A glutamate on a helix, its negative charge within reach of a binder's loops, marked one edge of this site on a HIT family protein from Euryarchaeota. Across from it lay the start of the protein's chain and a patch of hydrophobic side chains. The binder was a nanobody, changed one trial at a time, each variant being built on and compared with the best so far, the working design. All structures and effects on binding here were computed predictions, not measurements.

The target sequence: MSCIFCRIVDGDLPSRTVYESSEALAFLDANPLTKGHTLVVPKDHYETVGDLPPEAAGAVFEAVSAVTPRVEAAVDADATTVAVNNGEAAGQEVPHTHVHVVPRFEGDGNGPIHRLFSARPSLSDAELDDIAAAIRDVEV

The starting nanobody: QVQLVESGGGLVQPGGRLRLSCAASGFTRPILLMQWYRQSPGTERELVAAIILLLNMTDYGDSVKGRFTISRDNAKTTVYLEMNSLKPEDTATYYCSALSRDEEYWGRGTQVTVSS

In silico complex, binder last:
């Protein structure tokens, strides 16, 4: 098995685990963006968010919900940024779905998701309506 | 292209020491994990040591714990295995491996022989 998160889940590699359920595991990121940076993963191998069956998606976000207040309290954080780099083009380096829980502190100099993007499209109301319809019409 | 090159193997007396090196090159994505495995004829490969770069942790096989130390060059993709108090049962071909994304890469191995 070539997945590092699967090896961690199976106990073949160590981790600093902070939460575990039957379907999800959370552990510290050792190269944290901020103190307390935590990763939440499904125990079964799903590469992207869209690959998660409903039960696994529920279990992962249940873990995120449980972990965020505990992380905030433990490191005295004011908030958390919860994010997923979903897919290689978005910077996903481990092809196993993982949710980042990143503690935030007043004055930390970091921005919201909107500061990740330097250019914004200029879309008309008609273009927005077309995009919304296109999204609804995709067959999965 | 991606390469892993092991060096530092050789013949050493029981109780001696060796330092193995594994030089990694050609990686365009982060290396998540580097490991040392060993294999004697007629046996399966066994984990010797791991440095989990993603987690900043190390791990060791039971038979080498306390005698071997894995480390790396801070600025480089070179990993070392310091082998102390060597025993005849440590005789094997030692292989370096690296995991990047979902691909595992292997070196050609270096022979370590512990004999009087």

Residues are numbered sequentially along each chain, not by an antibody scheme. At the outset, the nanobody's CDR1 and CDR3 loops both reached that glutamate, Glu88, while CDR2 lay along the target's Leu13 to Arg16.

The first trial was Arg101→Gly in CDR3. Relative to the working design, it was predicted to weaken the association greatly. The arginine had lain against the target's Glu88 and Pro95, forming a salt bridge with the glutamate and a hydrogen bond to the backbone of Gln92. Glycine has no side chain to do any of this, and the variant could not be placed reliably on the target.

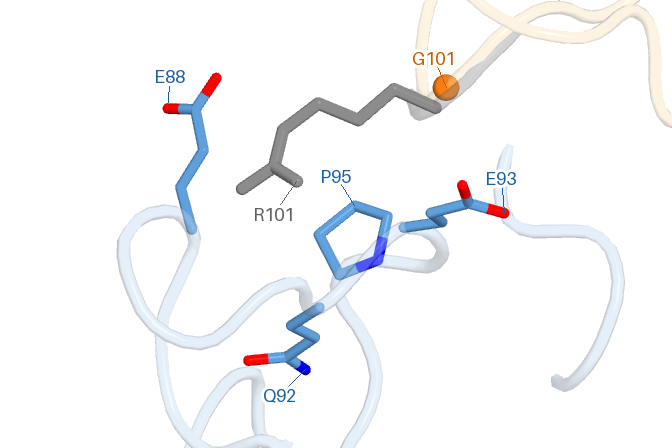
Arg101→Gly near the target's Glu88, Gln92 and Pro95, with the old side chain in gray, the new residue in orange and target residues in blue. Each close-up shows one of several predicted models, with close polar atoms joined by dashes; the text follows the consensus of the predictions, so the two can differ.

Next came Arg29→Gly in CDR1 with Leu55→Gln in CDR2. All told, the variant was expected to bind about as well as before, and it was not kept. Position 29 lost its salt bridge to the target's Glu88. Gln55 still met the target's Ile8 and Phe27 and kept its backbone hydrogen bond to Arg16, but let go of Ser15. Apparently neither original side chain was essential.

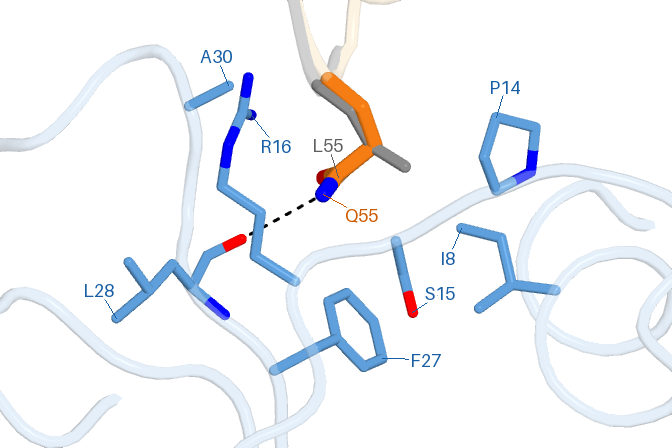
Leu55→Gln among the target's Ile8, Ser15, Arg16 and Phe27.

A variant combining Leu55→Met and Asn56→Trp in CDR2 with Arg101→Leu and Asp102→Trp in CDR3 had its predicted binding judged far worse. No dependable complex emerged. Leucine could not replace the arginine's polar bonds, and bulky tryptophans arrived where Asn56 had grazed the target's Arg16 and Ala30 and Asp102 had rested on its Pro95. Any of these changes might have been responsible.

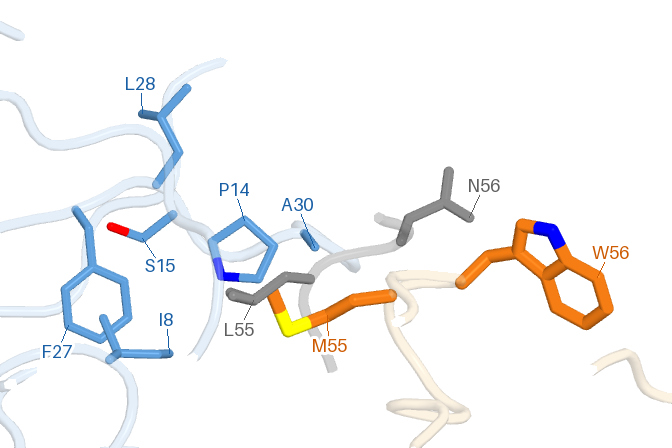
Leu55→Met and Asn56→Trp near the target's Ile8, Ser15, Phe27 and Ala30.

With Leu32→Lys in CDR1 and Leu54→Tyr, Thr58→Phe and Asp59→Gly in CDR2, the nanobody probably bound far worse, according to the prediction. Its position on the target became uncertain. Leu32 had touched the target's Ile4 and Val94, and Leu54 its Ile4 and Phe5, so a charge and a larger ring were entering greasy surroundings. The other two mutations, beside the target's Pro14, could also have contributed.

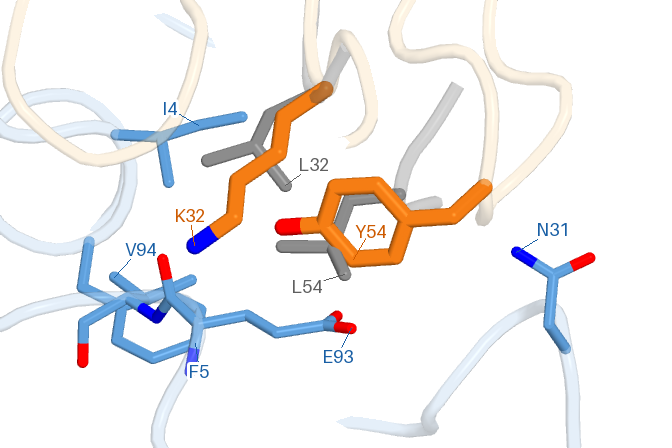
Leu54→Tyr and Leu32→Lys, laid onto the earlier design's pose, near the target's Ile4, Phe5 and Val94.

The following trial made Leu54→His alone, and the computed forecast was much weaker binding. The leucine's contacts with the target's Ile4 and Phe5 gave way to no trustworthy arrangement at all. A flat, polar ring was presumably a poor substitute for a branched hydrocarbon in this spot.

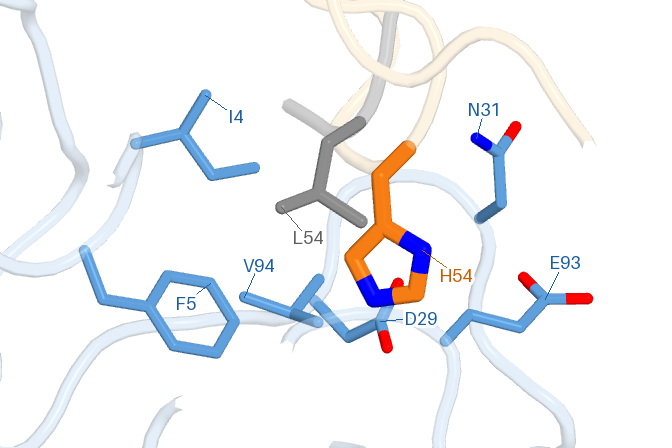
Leu54→His beside the target's Ile4, Phe5 and Val94.

Relative to the working design, Glu104→Tyr in CDR3 strengthened the modelled association. The glutamate had formed a salt bridge with the target's Arg7. Tyrosine hydrogen-bonded to that same arginine and to the backbone of Ser2, and also settled against Met1, although the nanobody's Leu99 slipped away from Ser2. A ring offering both surface and a hydroxyl seemed to suit the start of the target's chain better than a charge did. This became the working design.

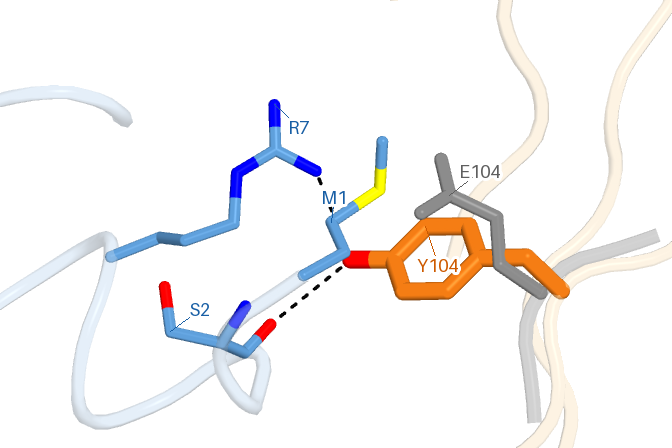
Glu104→Tyr with the target's Met1, Ser2 and Arg7.

Asn56→Tyr was then paired with Arg101→Ser. Overall, the variant was predicted to bind much more weakly, and it found no convincing position. Serine was probably too short to span the target's Glu88 and Pro95, echoing the glycine result, though the larger residue at 56 could not be cleared of blame.

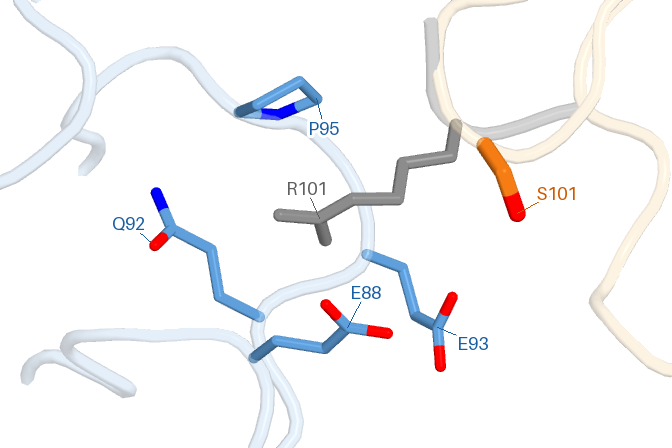
Arg101→Ser, laid onto the earlier design's pose, near the target's Glu88, Gln92 and Pro95.

Leu32→Phe, Leu55→Phe, Asn56→Ser and Arg101→Lys were assessed together, and their computed binding came out far worse. Lysine preserved the positive charge facing the target's Glu88, but lacks arginine's flat, hydrogen-bonding tip. Meanwhile, rings replaced the leucines beside the target's Val94 and Phe27. Without a reliable complex to inspect, the effects could not be separated.

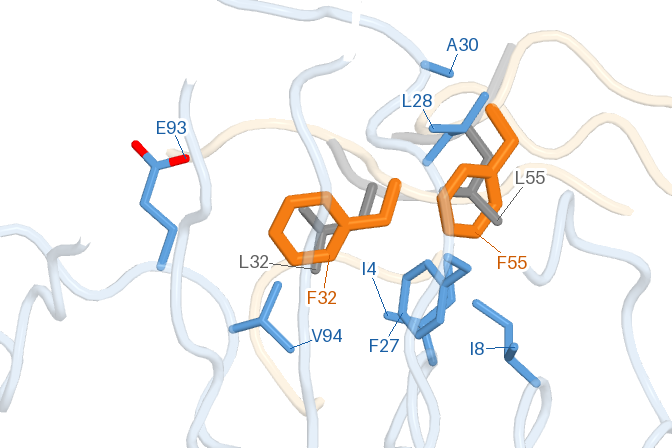
Leu55→Phe and Leu32→Phe near the target's Ile4, Ile8, Phe27 and Val94.

The variant carrying Leu54→Ile and Arg101→His was likely, on the modelling, to bind far worse. It too lacked a well-defined placement. Isoleucine is as greasy as leucine but branches closer to the backbone, which may have fitted poorly against the target's Ile4 and Phe5. Histidine, for its part, has less reach toward the target's Glu88 than arginine.

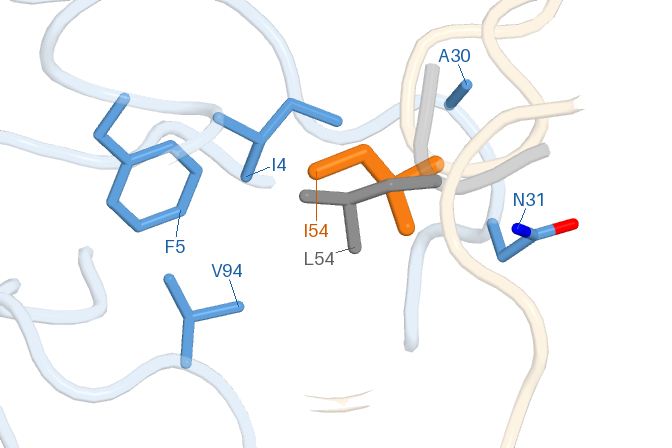
Leu54→Ile beside the target's Ile4, Phe5 and Ala30.

For Arg29→Ile, Asp59→Leu, Arg101→Phe and Asp102→Thr, the expectation from the calculation was a large loss of binding. Both arginines that had paired with the target's Glu88 became hydrocarbons, which may have left that acid without a polar partner. The residues touching the target's Pro14 and Pro95 changed too, and no credible complex was available to settle the cause.

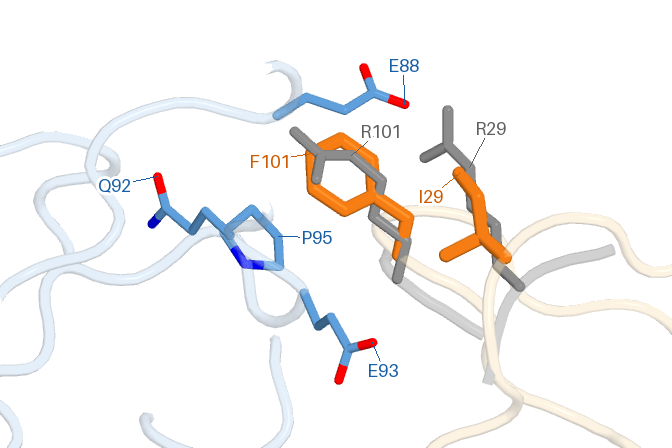
Arg101→Phe and Arg29→Ile near the target's Glu88, Glu93 and Pro95.

Compared with the working design, Asp59→His with Arg101→Tyr was predicted to strengthen the association. His59 kept the contact with the target's Pro14 and added a hydrogen bond to the backbone of Asp12. Tyr101 gave up the salt bridge and the bond to Gln92, but lay across the target's Glu88, Glu93 and Pro95. The nanobody's Arg29 made less contact with Glu88 while keeping its own salt bridge.

Position 101 therefore did not require a positive charge. A long, flat side chain with a polar tip, which describes both arginine and tyrosine, may have been what mattered. Neither mutation could take sole credit, and both were carried forward.

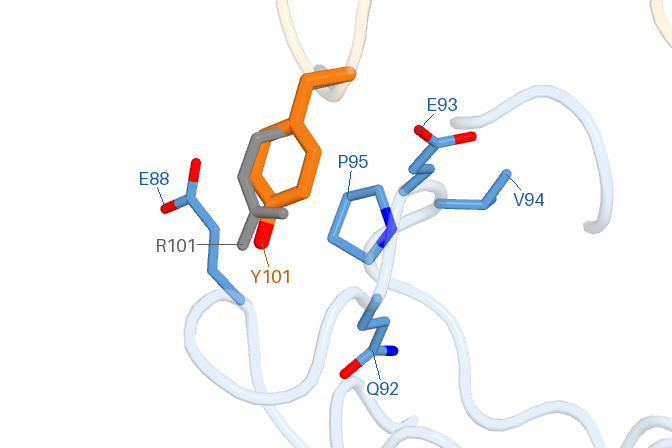
Arg101→Tyr against the target's Glu88, Glu93 and Pro95.

On balance, the Tyr104→Ala variant was expected to bind more weakly. Alanine only brushed the target's Ser2, losing the tyrosine's hydrogen bonds and its contact with Met1. The nanobody's framework residues Tyr37 and Trp106 lost Met1 as well, suggesting that the ring had helped hold it among them. Leu99 regained its contact with the target's Ser2, but the tyrosine stayed in the working design.

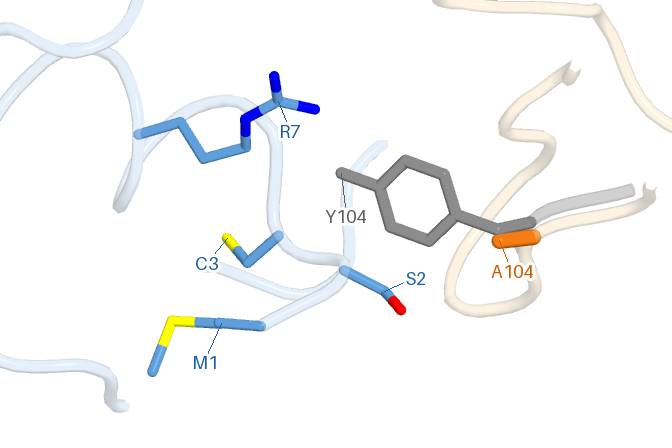
Tyr104→Ala near the target's Met1, Ser2 and Arg7.

When Arg29→His and Glu103→Thr were evaluated together, predicted binding was judged about equivalent. His29 replaced the salt bridge with hydrogen bonds to the target's Glu88 and Glu93, apparently an even trade. Position 103 in CDR3 had no consistent contact with the target before or after. The working design was unchanged.

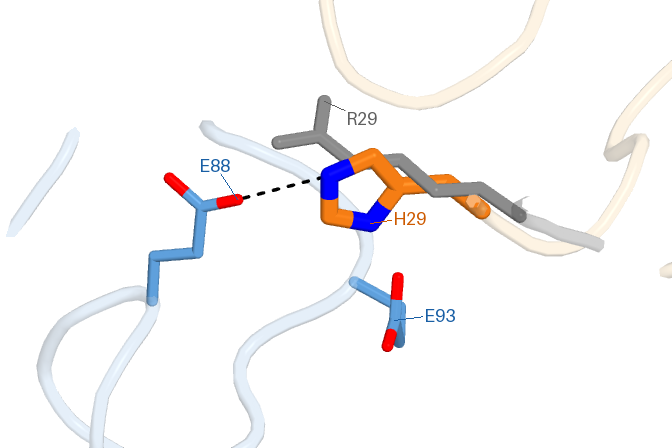
Arg29→His facing the target's Glu88 and Glu93.

Arg29→His returned alongside Leu32→Phe, Leu55→Ala and Asn56→Gly, and this variant probably bound better, going by the prediction. His29 again bonded to both target glutamates, while Phe32 exchanged the target's Ile4 for Glu93 and kept Val94. Ala55 gave up Ile8 and Phe27 on the target but retained Ser15 and the backbone bond to Arg16.

Nearby, the nanobody's Leu54 left Ile4 and formed a backbone-to-backbone hydrogen bond with the target's Ala30, while Ile52 picked up Ile4 and His59 lost its bond to Asp12. Smaller residues at 55 and 56 may have let CDR2 reseat itself, though no mutation was isolated. All four were kept.

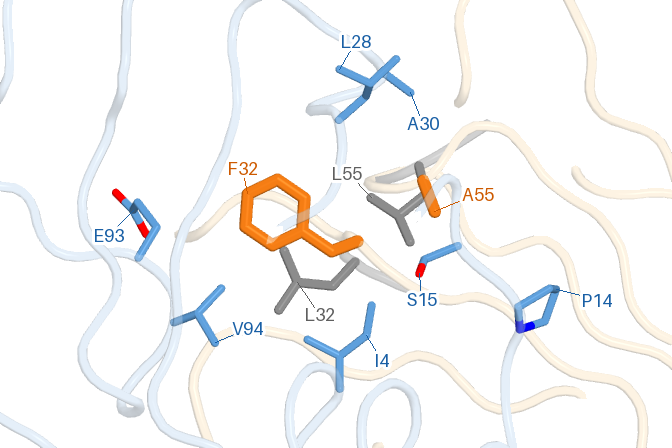
Leu55→Ala and Leu32→Phe near the target's Ile4, Ser15, Glu93 and Val94.

The computed outlook for Leu33→Val in CDR1 with Leu54→Tyr was sharply weaker binding, with no settled position on the target. Valine shortened the side chain that had reached the target's Leu13. Tyrosine may have crowded the target's Phe5 and disturbed the backbone bond to Ala30. Every replacement of Leu54 had now appeared in a variant that fared badly.

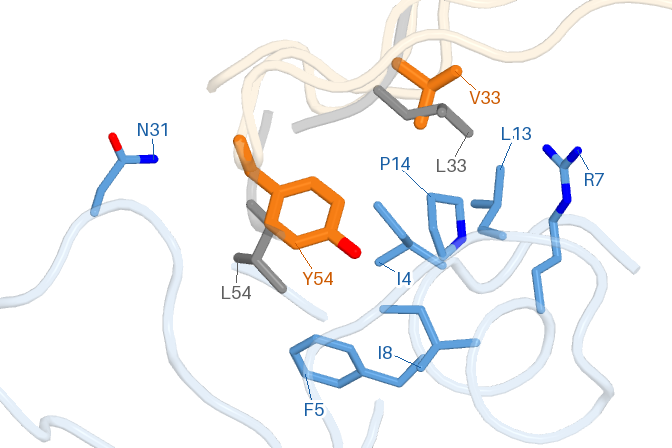
Leu54→Tyr and Leu33→Val near the target's Ile4, Phe5 and Leu13.

Against the working design, Ile52→Val in CDR2 with Leu99→Phe and Glu103→Thr in CDR3 strengthened the predicted association. Val52 stayed on the target's Leu13 and Pro14 but released Ile4, which the nanobody's Leu54 touched again. Phe99 covered the target's Cys3 as well as Ile4, and Asp102 picked up contact with Pro95, while His29 eased off Glu88. Thr103 still made no steady contact. Better-distributed packing around Ile4 was a plausible explanation, and all three mutations were adopted.

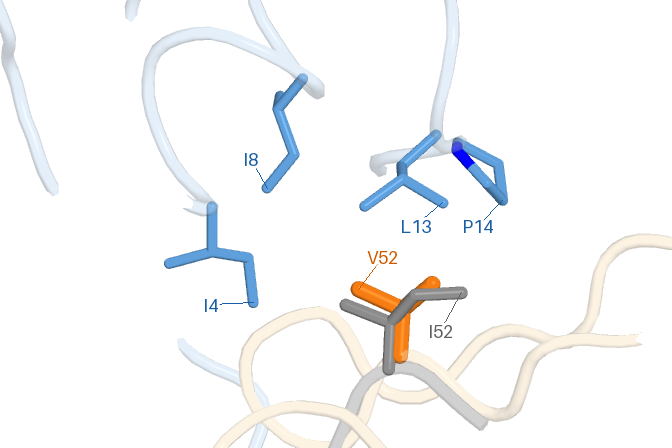
Ile52→Val beside the target's Ile4, Leu13 and Pro14.

Taken together, His59→Asp, Asp102→Asn and Tyr104→Glu were predicted to leave the nanobody binding much more weakly. No reliable complex formed. The variant restored two original acids, giving up the rings against the target's Pro14 and Met1, and removed the charge beside its Pro95. Losing Tyr104 probably contributed, given the earlier single mutations there.

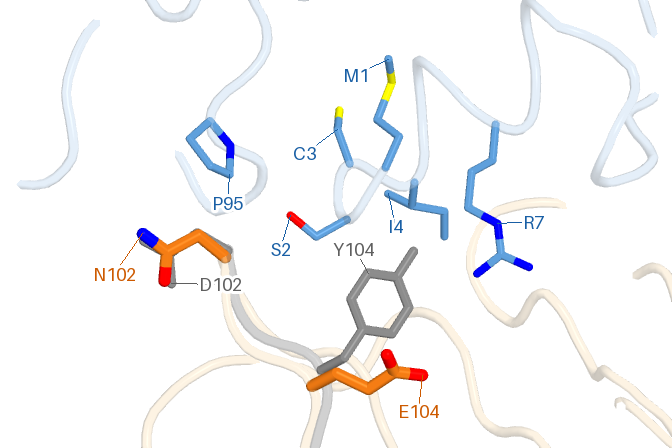
Tyr104→Glu and Asp102→Asn near the target's Met1, Ser2, Arg7 and Pro95.

The best design overall was the one completed by Ile52→Val, Leu99→Phe and Glu103→Thr. It also carried Arg29→His, Leu32→Phe, Leu55→Ala, Asn56→Gly, Asp59→His, Arg101→Tyr and Glu104→Tyr. Its interface was modelled with confidence, and it was predicted to bind far better than the starting nanobody.

Its sequence: QVQLVESGGGLVQPGGRLRLSCAASGFTHPIFLMQWYRQSPGTERELVAAIVLLAGMTHYGDSVKGRFTISRDNAKTTVYLEMNSLKPEDTATYYCSAFSYDTYYWGRGTQVTVSS

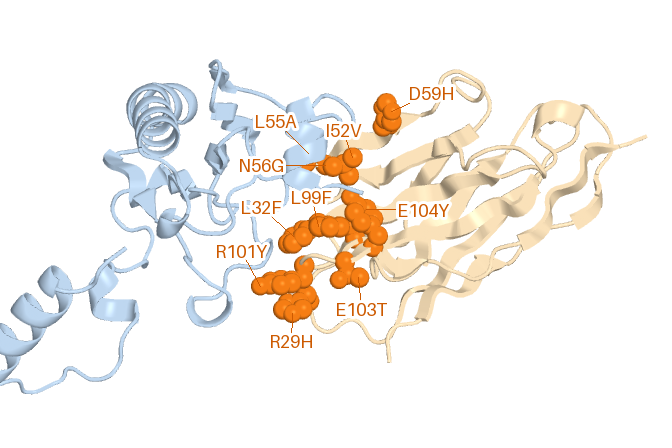
The whole final complex, with the target in pale blue, the nanobody in pale orange and side chains that differ from the start as orange spheres.

For this target, the predictions favored three main anchors on the binder. Leucine at 54 sat among the target's Ile4, Phe5, Phe27 and Leu39, with a backbone bond to Ala30. A long, flat, polar-tipped residue at 101, tyrosine in the best design, covered the target's Glu88, Glu93 and Pro95. Tyrosine at 104 combined packing against the target's Met1 with hydrogen bonds to Ser2 and Arg7.

The supporting preferences were less certain, since they came from combined mutations. They included binder phenylalanines at 32 and 99, by the target's Val94 and Ile4, and valine at 52 and histidine at 59, along its Leu13 and Pro14. Small residues at 55 and 56 accompanied backbone bonds to the target's Arg16, while position 29 was forgiving.

The predictions argued against replacing Leu54, especially with a polar ring, stripping down the side chain at 101, or giving up the tyrosine at 104. Despite the charged residues around this site, they favored close packing backed by hydrogen bonds, and the best design made no salt bridge to the target.